Designing a minibinder against 3-hydroxylacyl-ACP dehydratase

An exposed strand edge offers backbone hydrogen bonds, but water can satisfy those too, so a binder must also fit the side chains around it. This site on 3-hydroxylacyl-ACP dehydratase, from a Gammaproteobacteria bacterium, placed such an edge beside a hydrophobic helical surface bordered by charged residues. All structures and binding outcomes here were computed rather than measured.

Target sequence: MTREQIIALLPHGEGMCLLDTVESVDENSITCSATIRDDHPLRHNGEVSGIIALEYGAQAIGLWAALRHGAENKPKEGYVLALRNFKLHDRALPQNALLTITADKKLLGEDSAICLFAVASEKTAIAEGQITLKTGPTS

Starting binder, 74 residues: RRKEPVIELDIDMRIGANRAKVLALLDREIDVLERLAEADDGDEDLEELAKELKEVRKEFKAAGATADITIRRN

Computed backbone of the complex, before any changes:
Amino acid sequence: MTREQIIALLPHGEGMCLLDTVESVDENSITCSATIRDDHPLRHNGEVSGIIALEYGAQAIGLWAALRHGAENKPKEGYVLALRNFKLHDRALPQNALLTITADKKLLGEDSAICLFAVASEKTAIAEGQITLKTGPTS
Amino acid sequence: RRKEPVIELDIDMRIGANRAKVLALLDREIDVLERLAEADDGDEDLEELAKELKEVRKEFKAAGATADITIRRN
């Protein structure tokens, strides 16, 4: 799956799409890859913060959920994000690195998803945690 | 066993309209909170860090977003 196909499925617009490629996807998981480009929308003082690994995870989960629900059901923008047991191993993402992002299903609902996610550069762990993503307004 | 993380946290957040700005504010607040936790008594930076935290939280509100951050001590 190409970046253009990913942009079409995610609600974030071209400039905020962080993912480049879907390496694999099935009913229970997704693996994506991304290169940290010079024009990264969250680059500050030459760096992209390691905290941004959570957004890589959120976008992978959103993409996985969109693929599970079918192309005619475009994903809604995620309003609510709950991050649990987020562990970050580097405060800055490595420059010019190929990132691998995995997400594994715990729950998929109509307006929500819960996944375990991990971000790595080659074989070095950068971040992992659990994300709950909710896409509809609540209350 | 993997190497020890440099930060562990839980976040509850609601993201408003400007996702990139909200994520930048989140990173800034986490940085300020870490630096506050490491600052000693009598450090002139404490007052500036407290001002920065107030400003970041004000910008969150202006962006229509909220974040509740829990950072674990190392």
């Amino acid at each position: 799956m190409t970046r253009e196909q990913i942009i079409a499925l995610l609600p974030h617009g071209e400039g905020m799409c962080l993912l480049d490629t879907v390496e694999s996807v099935d009913e229970n998981s997704i693996t994506c890859s991304a290169t940290i480009r010079d024009d990264h929308p969250l680059r500050h003082n030459g760096e992209v913060s390691g905290i941004i690994a959570l957004e890589y995870g959120a976008q992978a989960i959103g993409l996985w959920a969109a693929l599970r629900h079918g192309a005619e059901n475009k994903p809604k923008e995620g309003y609510v994000l709950a991050l649990r047991n987020f562990k970050l191993h580097d405060r800055a993402l490595p420059q010019n690195a190929l990132l691998t992002i995995t997400a594994d299903k715990k729950l998929l609902g109509e307006d929500s998803a819960i996944c375990l996610f991990a971000v790595a550069s080659e074989k070095t762990a950068i971040a992992e945690g659990q994300i709950t993503l909710k896409t509809g307004p609540t209350s | 066993r993997r190497k020890e993380p440099v930060i562990e946290l839980d976040i509850d957040m609601r993201i408003g309209a400007n996702r990139a700005k909200v994520l930048a504010l989140l990173d800034r607040e986490i940085d300020v909170l870490e630096r506050l936790a490491e600052a000693d008594d009598g450090d002139e930076d404490l007052e500036e860090l407290a001002k920065e935290l107030k400003e970041v939280r004000k910008e969150f509100k202006a962006a229509g977003a909220t974040a509740d951050i829990t950072i674990r001590r190392n």

In the starting design, the first baseline, binder residues Val6 to Met13 ran along the target strand from Leu81 to Leu88. The binder's first helix covered target Met16, Leu42 and Ile51, and formed salt bridges with target Glu55 and Arg91. All edits were made in the binder.

Under Ile7Phe, Ile11Leu and Ala17Leu, predicted binding was far worse. Phe7 extended beyond target Leu88 to Phe86 and Arg91, while Leu17 only brushed target Val80. Leu11 stayed against target Leu83 but lost its backbone hydrogen bond to Arg84. The aromatic ring may have disturbed the strand pairing, though no edit was isolated.

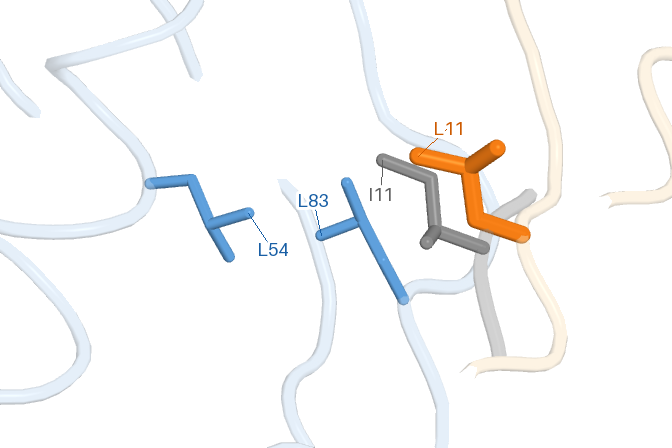
Ile11Leu near target Leu54 and Leu83, with the old side chain gray, the new one orange and target residues blue. The close-ups each come from a single predicted structure, whose polar contacts are dashed; the description keeps to bonds found in a majority of the models.

The next mutant, Asp10Tyr, was computed to hurt binding greatly. Asp10 had rested against target Arg84 and hydrogen-bonded to the backbone of Asn85. Tyr10 did neither, merely grazing target Leu83, and binder Val6 lost its pairing with target Leu88. A small carboxylate probably suited this polar spot beside an arginine better than a bulky ring.

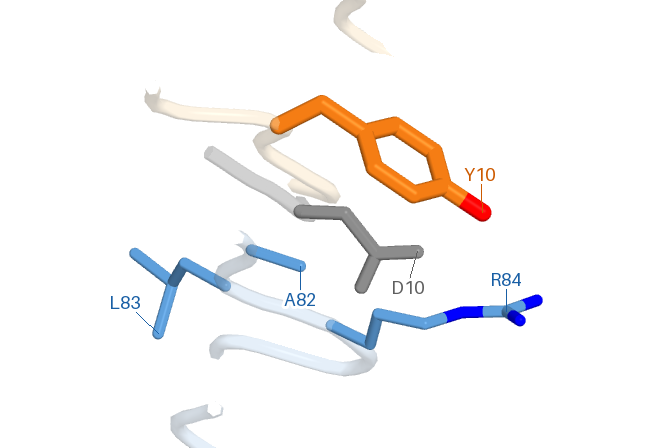
Asp10Tyr near target Ala82, Leu83 and Arg84, with the old binder laid onto the new pose.

Predicted binding under Ile7Met, Ala17Met and Leu23Phe was severely impaired. Met7 added contact with target Arg91, and Met17 scarcely reached target Glu77. Phe23 exchanged target Leu42 for Ile52 and Leu54, while binder Ile15 lost its backbone bond to target Tyr79. Together, the larger side chains may have shifted the fit.

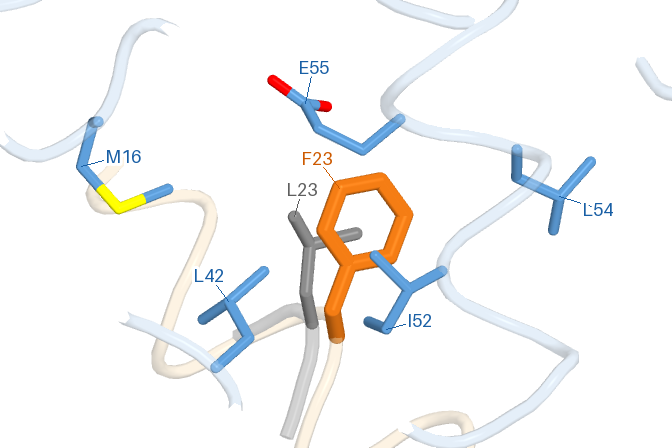
Leu23Phe among target Met16, Leu42, Ile52, Leu54 and Glu55.

Taken together, Lys3Arg, Ile7Val and Ala20Leu appeared to disfavor binding in the model. Arg3 kept the salt bridge to target Asp90 and gained a hydrogen bond to the backbone of Ala125, but no longer lay against His89. Val7 retained its contacts with target Leu88, and Leu20 reached target Leu42 as well as Met16. Binder Ile15 again lost its bond to target Tyr79, but no single cause emerged.

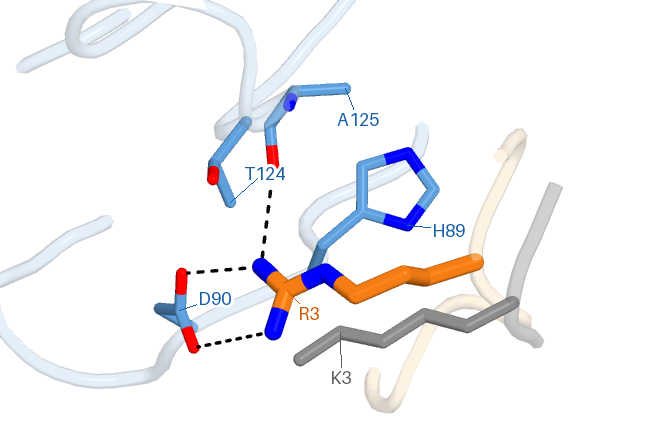
Lys3Arg near target His89, Asp90, Thr124 and Ala125.

Engineered into the baseline, Glu4Arg was predicted to tighten binding, and this mutant became the new baseline. Both side chains only skimmed target His89, and binder Lys3 lost its salt bridge to target Asp90, so the contacts did not explain the gain. Reversing the charge in the vicinity of that aspartate may have helped.

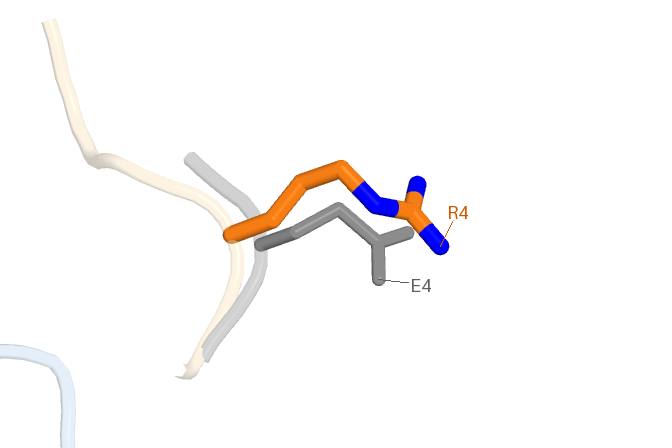
Glu4Arg, with no target residue close enough to be drawn.

With Ala20Leu added alone, the complex was expected to be much less stable. Leu20 again added target Leu42 to the alanine's contact with Met16, but binder Val6 lost its backbone pairing with target Leu88, and binder Pro5 left target Lys87. In this setting, a local hydrophobic gain apparently came at the strand's expense.

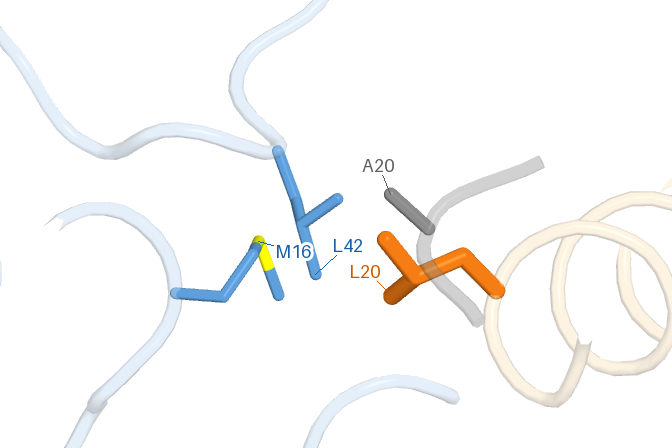
Ala20Leu beside target Met16 and Leu42.

Under Ile7Phe, Ile11Thr and Arg72His, modelled binding was far worse. Phe7 kept only its backbone bond to target Leu88, and His72 lost the arginine's faint contact with target Asn85. Thr11 still touched target Leu83 but lost the backbone bonds to Leu83 and Arg84. A hydroxyl is a poor partner for leucine, although all three edits remained suspects.

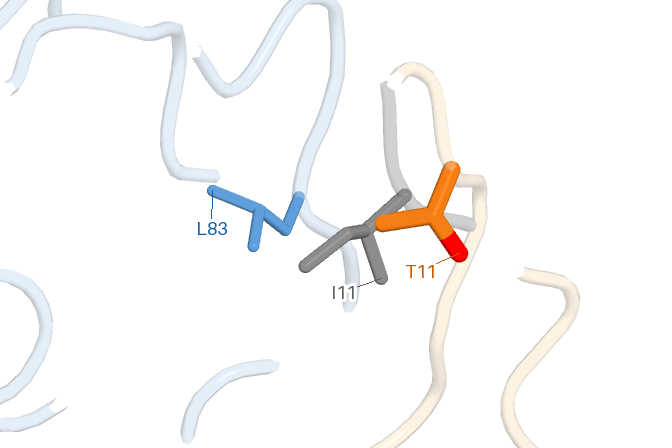
Ile11Thr beside target Leu83, with the old binder laid onto the new pose.

Asp12Glu, Arg14Glu and Ala20Gly were evaluated together and greatly hurt predicted binding. Glu12 kept the charge yet lost the salt bridge to target Arg84, suggesting that side-chain length mattered. Glu14, like the arginine, made only marginal contact around target Val80. Gly20 gave up target Met16, and glycine also tends to destabilize helices.

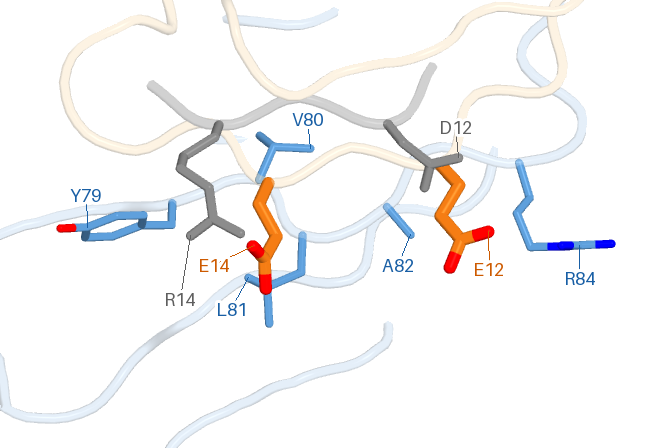
Asp12Glu and Arg14Glu near target Tyr79, Val80, Leu81, Ala82 and Arg84.

Computed binding under Ile7Val, Ile11Ala and Glu34Ala was impaired. Val7 and Ala11 kept their predecessors' contacts with target Leu88, Leu83 and Arg84, but Ala34 lost the salt bridge to target Arg91. Either that loss or the smaller hydrophobic surface on the strand could have been responsible.

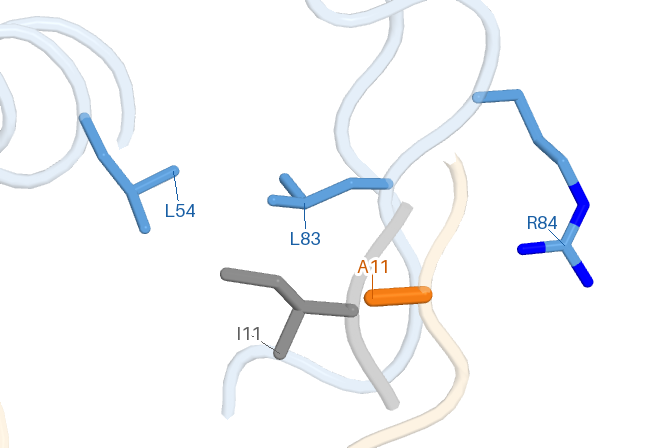
Ile11Ala near target Leu54, Leu83 and Arg84.

Taken as a set, Ile7Val, Ile11Leu and Phe60Leu appeared to favor binding in the model and were carried forward. Val7 kept only its backbone bond to target Leu88. Leu11 held target Leu83 and, this time, the bond to Arg84. Position 60, in the binder's second helix, had no lasting target contact before or after. Binder Ile15, Arg19 and Leu23 gained contact with target Leu81, Val80 and Ile51, respectively, although binder Val6 lost its backbone pairing. The binder may have settled differently, but no one edit could be credited.

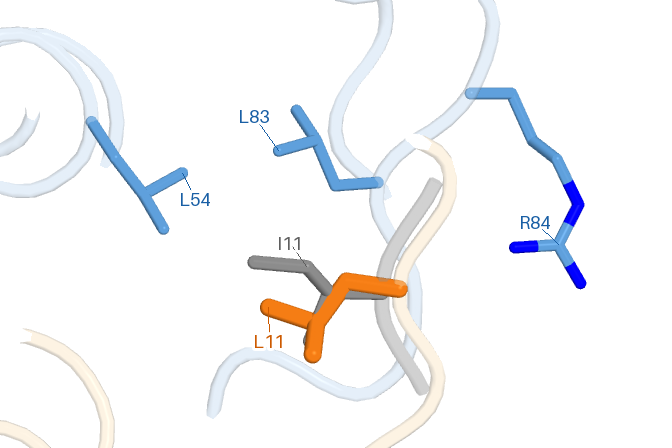
Ile11Leu near target Leu54, Leu83 and Arg84.

Engineered into that baseline, Val6Leu, Ala20Leu and Ile71Val tightened predicted binding, giving a new baseline. Val6 had touched target Lys87 and His89, whereas Leu6 lay against His89 and Asp90 and restored the backbone pairing with Leu88. Leu20 covered target Met16 and Leu42, where alanine had only grazed Leu42. Position 71 stayed clear of the interface. Since Ala20Leu alone had fared badly, its effect probably depended on the surrounding sequence, perhaps on whether the strand stayed paired.

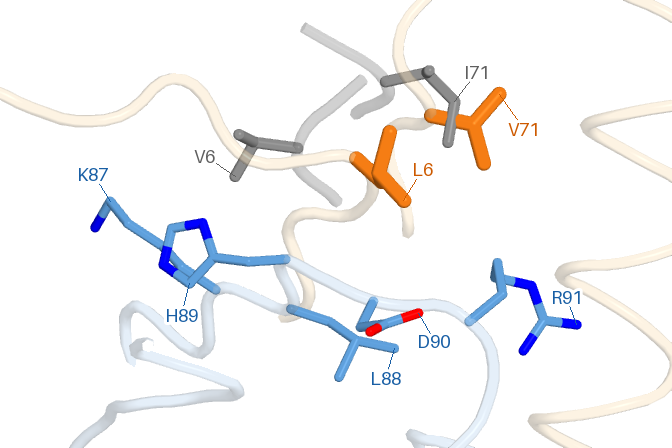
Val6Leu and Ile71Val, shown with target Lys87, Leu88, His89, Asp90 and Arg91.

With Asp10Leu, the complex was expected to be much less stable. Leu10 still leaned on target Arg84 but lost the hydrogen bond to the backbone of Asn85. Tyrosine had forfeited the same bond, so this position probably needed aspartate's polar contact and perhaps its charge.

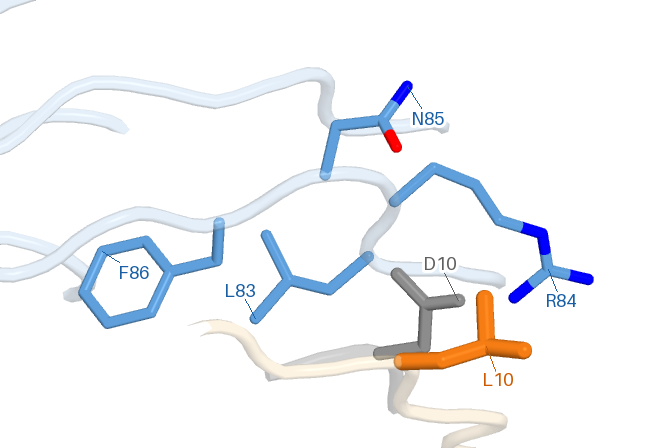
Asp10Leu beside target Leu83, Arg84, Asn85 and Phe86.

Under Asp31Phe, predicted binding was essentially unaffected, and the baseline stood. Asp31 had by now formed a salt bridge with target Arg91, which Phe31 hardly reached. Binder Asp27 and Glu34 also paired with that arginine, which may have made this bridge dispensable.

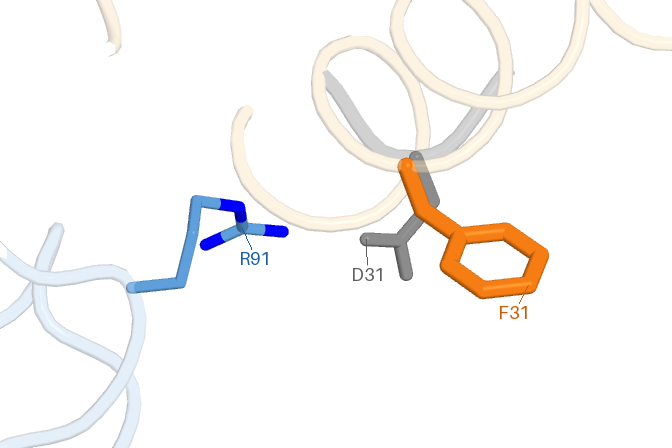
Asp31Phe near target Arg91.

Ala24Trp neither clearly helped nor hurt computed binding, and was not kept. Alanine had made no steady contact, whereas Trp24 lay against target Leu42, His44 and Ile52. However, binder Leu23 lost target Ile51 and Ile52, so the ring seemed to trade one patch of hydrophobic contact for another.

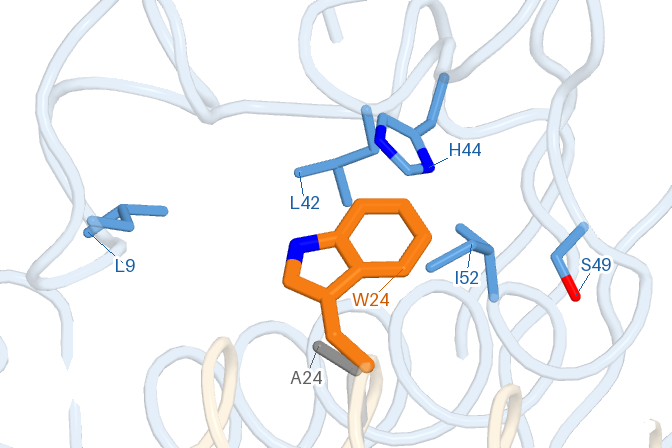
Ala24Trp near target Leu9, Leu42, His44, Ser49 and Ile52.

Predicted binding under Ile30Phe was impaired. Phe30 added target Ile51 to the existing contact with Arg91, but binder Met13 left target Val80 and binder Arg19 lost its hydrogen bond to the backbone of target Gly78. The ring may have nudged the helix out of position.

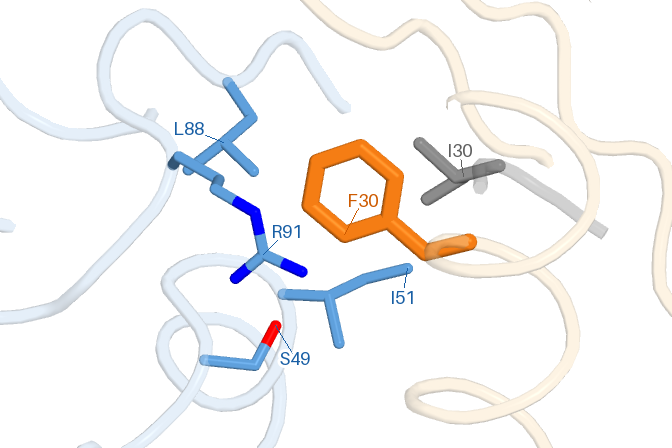
Ile30Phe among target Ser49, Ile51, Leu88 and Arg91.

Taken on its own, Leu20Val appeared roughly neutral for modelled binding, and was not adopted. Val20 kept target Leu42 but gave up Met16, suggesting that leucine's extra reach contributed little in this baseline.

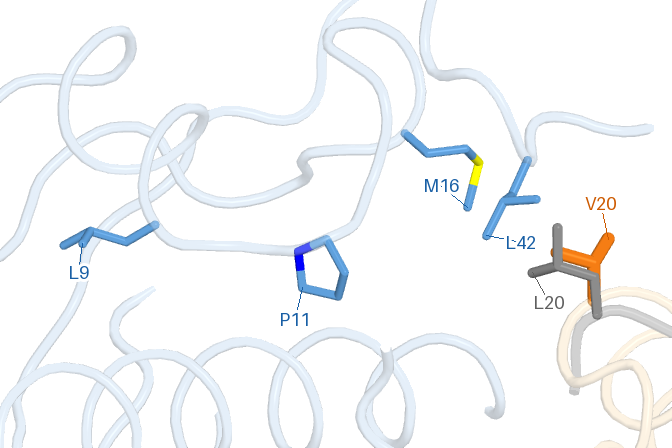
Leu20Val near target Leu9, Pro11, Met16 and Leu42.

The best design overall therefore carried Glu4Arg, Val6Leu, Ile7Val, Ile11Leu, Ala20Leu, Phe60Leu and Ile71Val. It was predicted to bind far better than the start, and its interface was modelled with confidence.

Final binder: RRKRPLVELDLDMRIGANRLKVLALLDREIDVLERLAEADDGDEDLEELAKELKEVRKELKAAGATADITVRRN

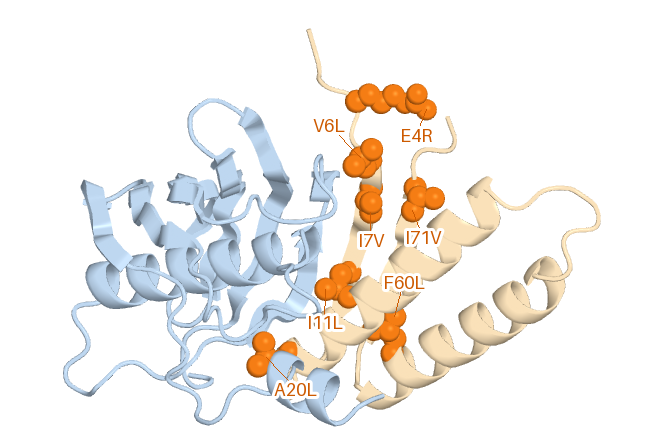
The whole final complex, with the target pale blue, the binder pale orange and side chains that differ from the start as orange spheres.

For this target, the predictions favored a binder strand paired along target Leu81 to Leu88, with aliphatic side chains at binder positions 6, 7, 9 and 11. Binder Asp10, facing target Arg84 and Asn85, had the clearest support from single edits, and binder Asp12 supplied a salt bridge to that arginine. Arginine was preferred over glutamate at binder position 4. On the binder's helix, the favored arrangement had leucine or valine at 20, Leu23 and Leu26 against target Ile51, isoleucine at 30, Arg19 opposite target Glu55, and acids at 27 and 34 around target Arg91.

The predictions argued against tyrosine or leucine at binder position 10 and phenylalanine at 30. Less certainly, because other edits accompanied them, they also disfavored phenylalanine or methionine at 7, threonine or alanine at 11, glutamate at 12 and phenylalanine at 23. Aromatic rings at 24 and 31 were tolerated without benefit, and added bulk was best avoided wherever it cost the strand its hydrogen bonds.